A binder to this site on a bacterial dinitrogenase iron-molybdenum cofactor biosynthesis domain-containing protein must reconcile two kinds of chemistry. A helix presents nonpolar side chains, while the loops beside it expose polar groups and positive charges. Covering the former is generally favorable, but burying the latter costs hydration that new interactions must repay. Every effect on binding described here, like every structure, is predicted by computation rather than measured.

The target sequence is: MKILITVQDNNVAPRFDQATEVIIAEHDGQKLMAEPRTIILPHKSADELSDLIIKEGVQCVICGGIEETFYRFFNWKKITVIDGVIGSHGEAMQMAFVGSLRPGQILPSAKKST

The starting antibody Fv is: VH: QVQLQESGPGLVKPSETLSLTCTVSGFSVSDYPLHWVRQAPGKGLEWLGVIVFGTYTLYNTPFTSRLTISVDTSKNQFSLKLSSVTAADTAVYYCARQDSPAYLHWGQGTLVTVSS VL: EIVLTQSPDFQSVTPKEKVTITCRASQSVEKDLHWYQQKPDQSPKLLIKHASTLLSGIPSRFSGSGSGTDFTLTINSLEAEDAATYYCQQHFNLPWTFGQGTKLEIK

Modelled complex:
């Protein structure tokens, strides 16, 4: 499974359409297949970010807030969206690997830092 | 073949630190989520925490101040330390590897008794 | 934290009878629920993954069903070797939680 996380500094980006940095990772259900990759976009664009997600063969998108039109687009493409995640992107990645990350989740890292 | 074996002292004094090691074979400790679960005598199963790919730890809420899970990649082992133990920490301790889809492959378990 | 409540806590059963064990979650866990069997002095053993998928090598008399909050483990025609404690486990959210267990004994 190939996953993409929208990032801002150390956290999951608050808005999908404002993200200019993403991390892509791949795992076989529990094992990491390769080192995660960071991709920096030249500017903010939900359309260009969506194109990247399709081009890279991403199967799961982890993000903060996302507009309904993009959410439905990804679901139509059979891409899982785990939206509304608040906390560090590293923790979000690890919880996704464990299979226990859910939409709207406030991560332990967010509870400690707030 | 995939195997996990717990080891450590069977008796720990109150207020001291419980320390256990899980030795694994058939896989690397840095490649899988690895869990600790315990079971008090005659009681149910209690999830303690996980170390994910040897780097990131998540602990069950009651244990966040007392529990440390870590790996030693050179020995292909991961460990549990539980500080300030009481009689309530008497249990069989299991190490486990997470398999897909998020279920546990368990070690044999080791009984740790907390007593004076 | 998601609480799993099993019923019954204990049941004494006659061989060859059908046994039904339930697990109720305090919130939906979808199908992210597993069933384990634990015999005395042994580690837990996976029986059913993803609510209803029987693990290879487990006798076909075991079956699981349910989704969301209500789940059932069924043993059709109990054998003496099925005397054990049975646990449900959810992995929908961390912390992972287990039901309190259901102990089956043979009459």
């Amino acid at each position: 499974m190939k996953i993409l996380i929208t990032v801002q500094d150390n956290n999951v980006a608050p808005r999908f359409d404002q993200a200019t940095e993403v991390i892509i990772a791949e795992h076989d259900g529990q094992k990491l297949m390769a080192e995660p990759r960071t991709i920096i976009l030249p500017h903010k664009s939900a359309d260009e970010l969506s194109d990247l997600i399709i081009k890279e063969g991403v199967q799961c998108v982890i993000c903060g807030g996302i507009e309904e039109t993009f959410y439905r687009f990804f679901n139509w493409k059979k891409i899982t969206v785990i939206d509304g995640v608040i906390g560090s992107h590293g923790e979000a990645m690890q919880m996704a690997f464990v299979g226990s990350l859910r939409p709207g989740q406030i991560l332990p890292s967010a509870k400690k830092s707030t | 073949q995939v195997q996990l074996q717990e080891s450590g002292p069977g008796l720990v004094k109150p207020s001291e630190t419980l320390s256990l090691t899980c030795t694994v074979s058939g896989f690397s400790v840095s490649d899988y989520p690895l869990h600790w679960v315990r079971q008090a005598p005659g009681k149910g199963l209690e999830w303690l925490g996980v170390i994910v790919f040897g780097t990131y730890t998540l602990y069950n809420t009651p244990f966040t101040s007392r529990l440390t899970i870590s790996v030693d990649t050179s020995k292909n082992q991961f460990s549990l330390k539980l500080s300030s133990v009481t009689a309530a920490d008497t249990a069989v301790y299991y190490c486990a590897r997470q398999d897909s889809p998020a279920y546990l492959h368990w070690g044999q378990g080791t009984l740790v008794t907390v007593s004076s | 934290e998601i609480v799993l409540t099993q019923s019954p806590d204990f049941q004494s059963v006659t061989p060859k009878e059908k046994v039904t064990i339930t697990c109720r979650a305090s919130q939906s866990v979808e199908k992210d629920l597993h069933w384990y069997q634990q015999k005395p002095d042994q580690s837990p053993k996976l029986l059913i993954k993803h609510a209803s998928t029987l693990l290879s090598g487990i006798p076909s008399r075991f079956s699981g069903s349910g989704s969301g909050t209500d789940f059932t483990l069924t043993i059709n025609s109990l054998e003496a070797e099925d005397a054990a404690t049975y646990y449900c486990q959810q992995h929908f959210n961390l912390p992972w939680t287990f039901g309190q267990g259901t102990k089956l004994e043979i009459k």

Numbering runs sequentially along each chain. Antibody residues carry the prefix VH or VL, and residues without one belong to the target. Each candidate is made from, and compared with, the best design so far, called the reference.

## Candidate 1

VL F92L, in CDR-L3, is predicted to bind far worse than the starting design. The phenylalanine rests against R102 and hydrogen-bonds to it through the backbone. The mutant has no reliable pose, so it is only an inference that leucine replaces a flat ring poorly beside arginine.

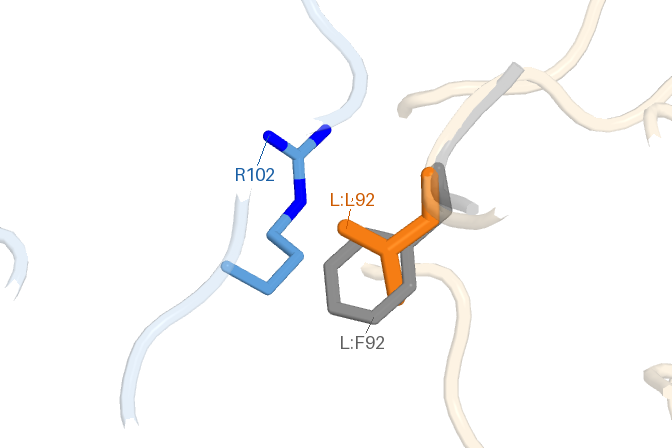
VL F92L overlaid on the reference pose near R102, with the old side chain gray, the new one orange and the target blue. Here and below, any dashes link polar atoms that lie close in one sampled model; a bond that most other predictions lack is treated as absent in the text.

## Candidate 2

Combining VH D31Y, VH L58K and VH Q98W, one in each heavy-chain CDR, gives a much poorer predicted binder. In the reference, VH D31 forms a salt bridge with K31, VH L58 touches E91, and VH Q98 lies against V98 and hydrogen-bonds to its backbone. The new contacts are uncertain, and no single mutation can be blamed.

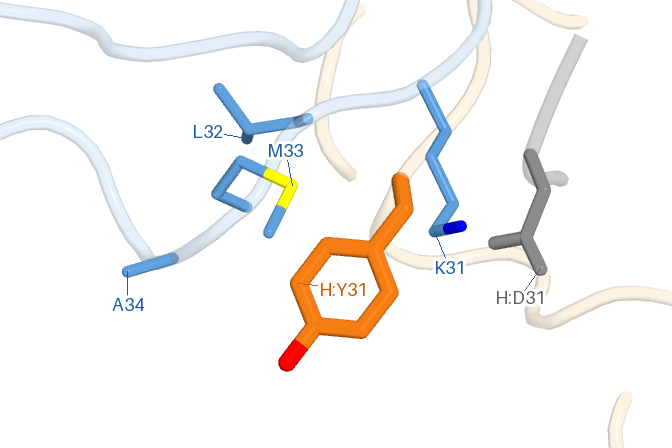
VH D31Y with target residues K31, L32, M33 and A34.

## Candidate 3

VL D32Q in CDR-L1, with VL F92Q and VL L94Q in CDR-L3, is predicted to diminish binding sharply. Glutamines replace the charge and the ring that meet R102, along with the leucine that covers M95 and S100. Lost nonpolar surface may matter, but no dependable complex emerges to confirm it.

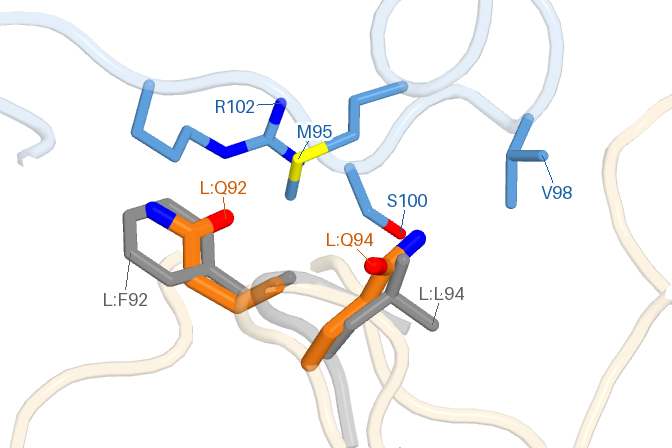
VL L94Q and VL F92Q overlaid on the reference pose near M95, V98, S100 and R102.

## Candidate 4

With VL D32E in CDR-L1, the modelled interface improves, and this candidate becomes the reference. The aspartate forms a salt bridge with R102, whereas the longer glutamate only grazes it. The salt bridge from VH D31 to K31 also disappears, as does the packing of VL W96 against V98. These contacts do not explain the gain.

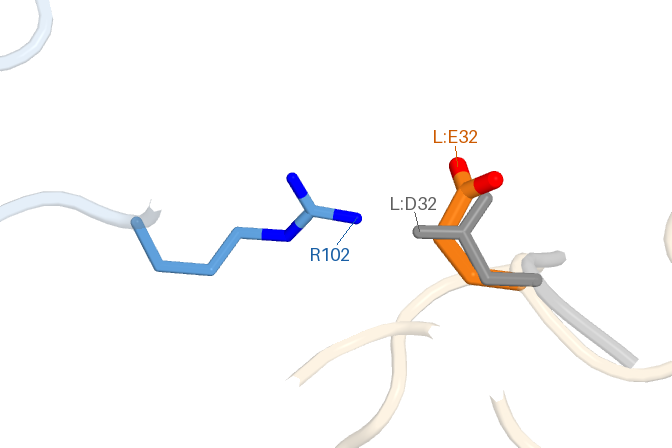
VL D32E beside target residue R102.

## Candidate 5

VH F53W in CDR-H2 and VH Q98R in CDR-H3 together are predicted to bind much worse. VH F53 nestles among K31, L32 and F97, while VH Q98 engages the V98 backbone. Both replacements are larger and might crowd these places, although the mutant cannot be positioned with confidence.

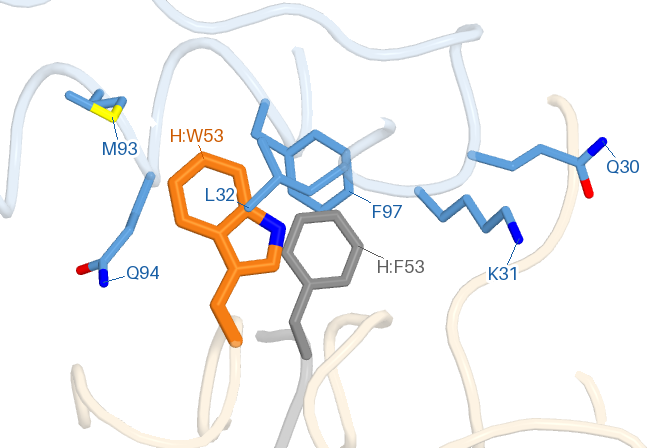
VH F53W among target residues Q30, K31, L32, Q94 and F97.

## Candidate 6

Pairing VH P33N in CDR-H1 with VL F92Y in CDR-L3 yields a better predicted binder, and both mutations pass into the reference. Where the proline leans on V98, the asparagine hydrogen-bonds to the backbone of F97. The tyrosine preserves the packing and backbone hydrogen bond with R102.

Nearby, VH Y32 gives up a hydrogen bond to Q30 and reaches K31, VH D99 gains a hydrogen bond to Q30, and VH S100 meets G29. An amide plausibly suits the exposed backbone at the end of the helix, but neither mutation is tested alone.

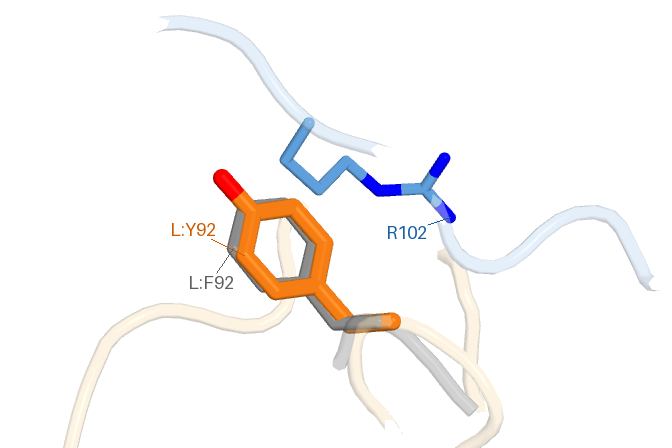
VL F92Y beside target residue R102.

## Candidate 7

Under VH F53G and VH L58F in CDR-H2, plus VH S100G in CDR-H3, the modelled interface deteriorates severely. The glycines remove the ring lying against K31, L32 and F97 and the serine beside G29 and Q30, while phenylalanine enlarges a residue that only skims the helix. Lost packing and looser loops are possible causes, with no trustworthy pose to check them against.

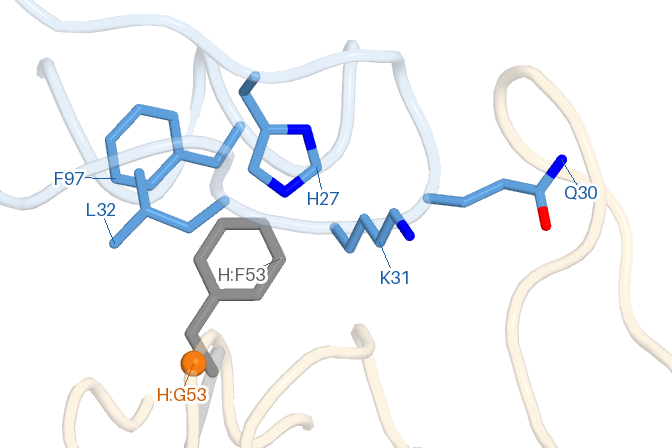
VH F53G with target residues H27, Q30, K31, L32 and F97.

## Candidate 8

VH S100L in CDR-H3, with VL N93D and VL L94I in CDR-L3, is predicted to bind worse. VL D93 turns a marginal contact into a salt bridge with R102 and a hydrogen bond to Q105, VL I94 still covers M95 and S100, and VH L58 settles against M95.

However, VH L100 keeps G29 without Q30, VH D99 loses its hydrogen bond to Q30, and VH V52 leaves Q94. These losses may outweigh the added polar contacts, which must also pay for displacing water.

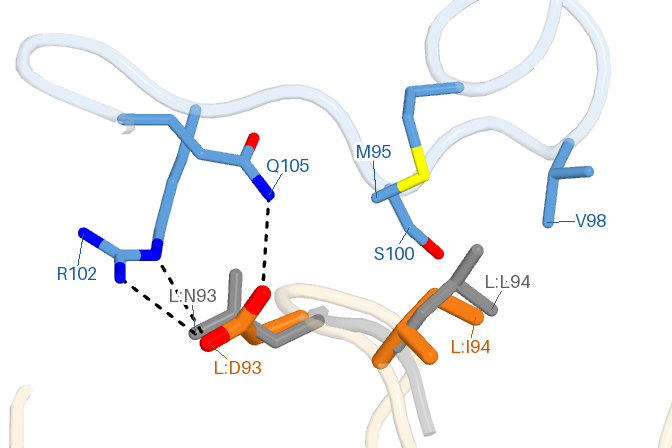
VL L94I and VL N93D with M95, V98, S100, R102 and Q105.

## Candidate 9

A far poorer predicted binder results from VH V52Y, VH S100Y and VL Y92Q, in CDR-H2, CDR-H3 and CDR-L3 respectively. Bulky rings replace the valine against Q94 and F97 and the serine against G29 and Q30, while the ring beside R102 is removed. Crowding or lost packing could be responsible, but the binding geometry is unresolved.

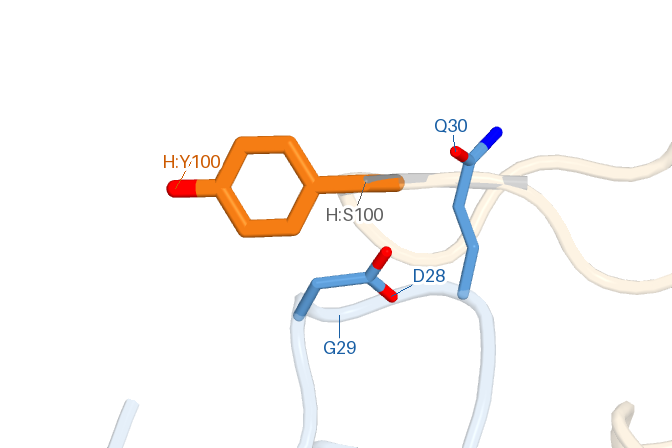
VH S100Y overlaid on the reference pose near D28, G29 and Q30.

## Candidate 10

VL Y92D, in CDR-L3, is predicted to diminish binding. The aspartate still touches R102 and adds a salt bridge, but the backbone hydrogen bond is gone. Elsewhere, VL N93 gains a hydrogen bond to Q105 and VH V52 parts from Q94. Taken with the earlier leucine, this suggests that an aromatic ring serves R102 better here than an aliphatic group or an opposite charge.

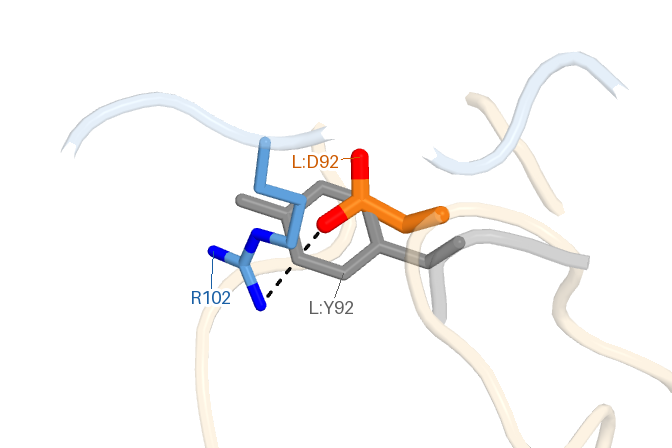
VL Y92D beside target residue R102.

## Candidate 11

VH F53H and VH L58M in CDR-H2, with VH S100D in CDR-H3, are predicted to boost binding, and all three enter the reference. Histidine retains the contacts with K31, L32 and F97, and aspartate those with G29 and Q30, although VH D99 loses its hydrogen bond to Q30. Methionine lies against Q94 and M95, which leucine hardly reaches.

A flexible side chain may fit the helix more closely, and a polar ring may suit the loop's edge, but the credit belongs to the combination.

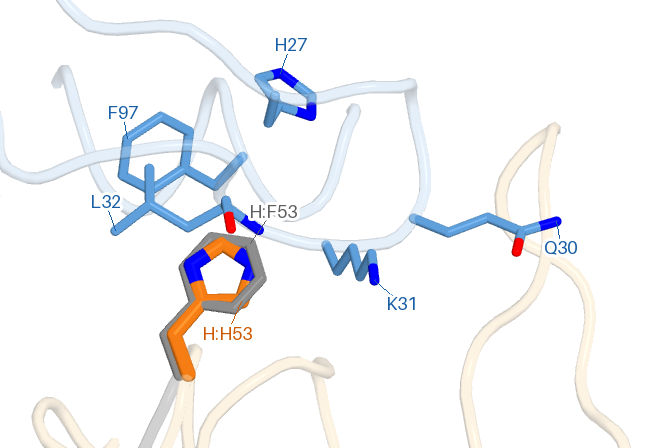
VH F53H with target residues H27, Q30, K31, L32 and F97.

## Candidate 12

The CDR-H2 pair VH V50W and VH H53V is predicted to bind far worse. The first puts a large indole where valine just brushes V98, and the second removes the ring against K31, L32 and F97. Without a credible pose, excess bulk and lost coverage cannot be told apart.

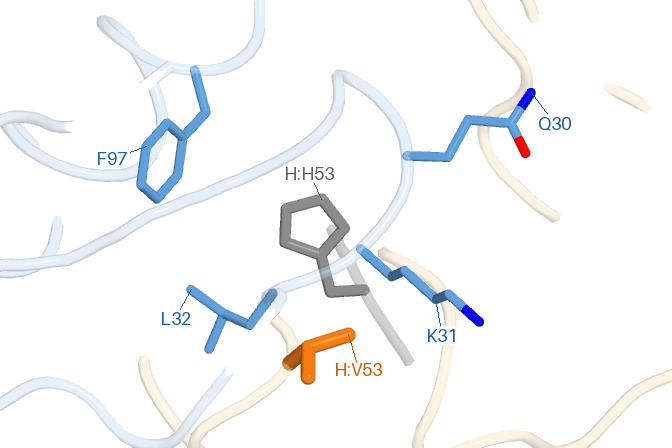
VH H53V with target residues Q30, K31, L32 and F97.

## Candidate 13

With VH Q98D alone, in CDR-H3, the modelled interface deteriorates greatly. Glutamine packs against V98 and hydrogen-bonds to its backbone, whereas aspartate makes only glancing contact with V98 and Q30. VH D100 also slips off Q30, though VH M58 gains V98. Aspartate is shorter and lacks the amide's hydrogen-bond donor, which probably leaves it unable to satisfy the target backbone.

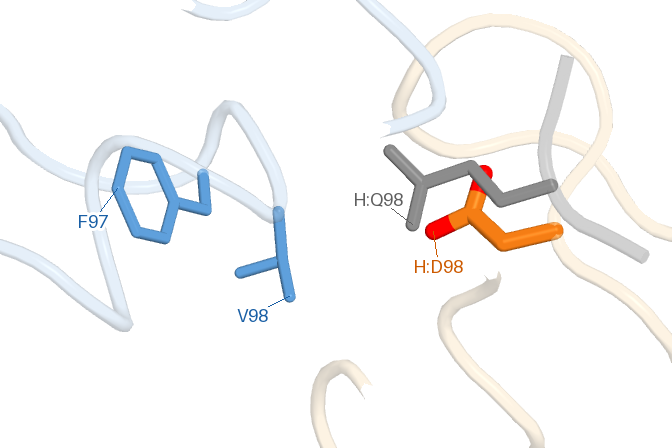
VH Q98D beside target residues F97 and V98.

## Candidate 14

VL N93S, in CDR-L3, leaves predicted binding essentially unchanged, so the reference keeps its asparagine. That residue sits at the fringe of S100, R102 and Q105, and serine only brushes S100. Neither side chain appears to contribute much.

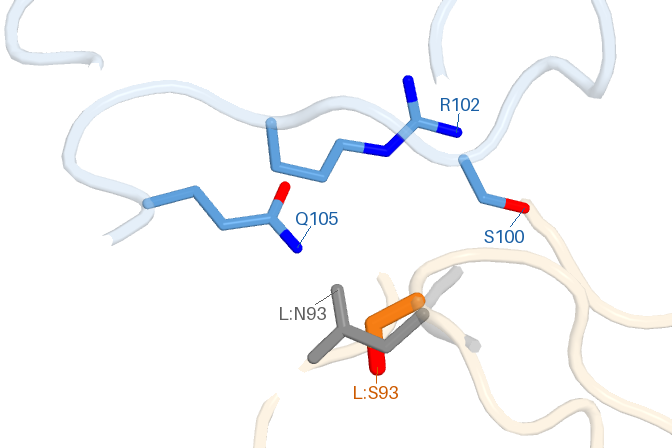
VL N93S with target residues S100, R102 and Q105.

## Candidate 15

VH Q98I and VH D100Y, both in CDR-H3, make a much poorer predicted binder. Isoleucine cannot reproduce the side-chain hydrogen bond to the V98 backbone, and tyrosine adds bulk where aspartate meets G29 and Q30. Either could be harmful, and the mutant's placement is too uncertain to say more.

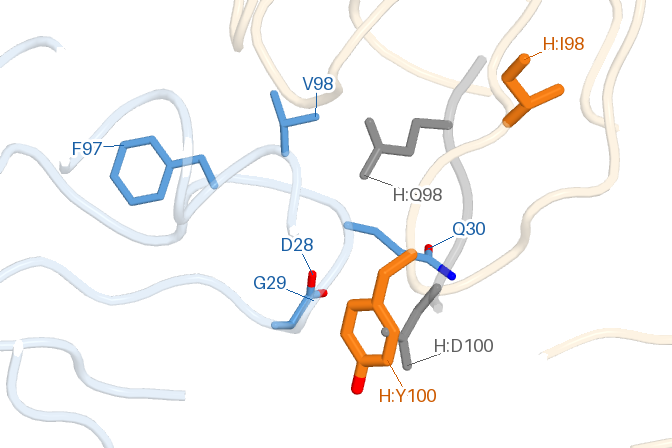
VH D100Y and VH Q98I overlaid on the reference pose near D28, G29, Q30, F97 and V98.

## The resulting design and its site

The best design is candidate 11, carrying VH P33N, VH F53H, VH L58M, VH S100D, VL D32E and VL F92Y. It is predicted to bind far better than the start, with moderate confidence in its modelled interface.

Its sequence is: VH: QVQLQESGPGLVKPSETLSLTCTVSGFSVSDYNLHWVRQAPGKGLEWLGVIVHGTYTMYNTPFTSRLTISVDTSKNQFSLKLSSVTAADTAVYYCARQDDPAYLHWGQGTLVTVSS VL: EIVLTQSPDFQSVTPKEKVTITCRASQSVEKELHWYQQKPDQSPKLLIKHASTLLSGIPSRFSGSGSGTDFTLTINSLEAEDAATYYCQQHYNLPWTFGQGTKLEIK

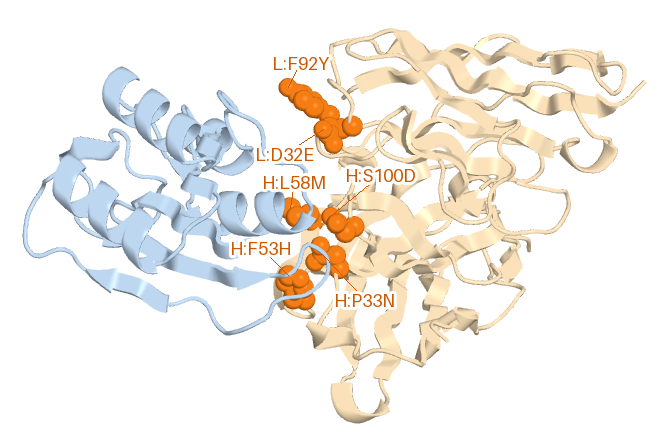
The whole final complex, with the target pale blue, the antibody pale orange and the side chains that differ from the start as orange spheres.

The predictions favor amides at the end of the target helix, with VH Q98 bonding to the backbone of V98 and, on less direct evidence, VH N33 to that of F97. VH V52, VH Y56, VH M58 and VL W96 supply packing along the helix, while VL H91 and VL L94 meet the loop that follows. The predictions also favor an aromatic ring at VL position 92 against R102. Judging from combined mutations, they prefer a modest ring at VH position 53 against K31, L32 and F97, and a small polar residue at VH position 100 beside G29 and Q30.

They disfavor replacing VH Q98, removing either ring, and combinations that put large aromatic residues at VH positions 50, 52 or 100. A salt bridge to R102 is a poor guide on its own, since predicted binding can rise when it is lost and fall when it is gained.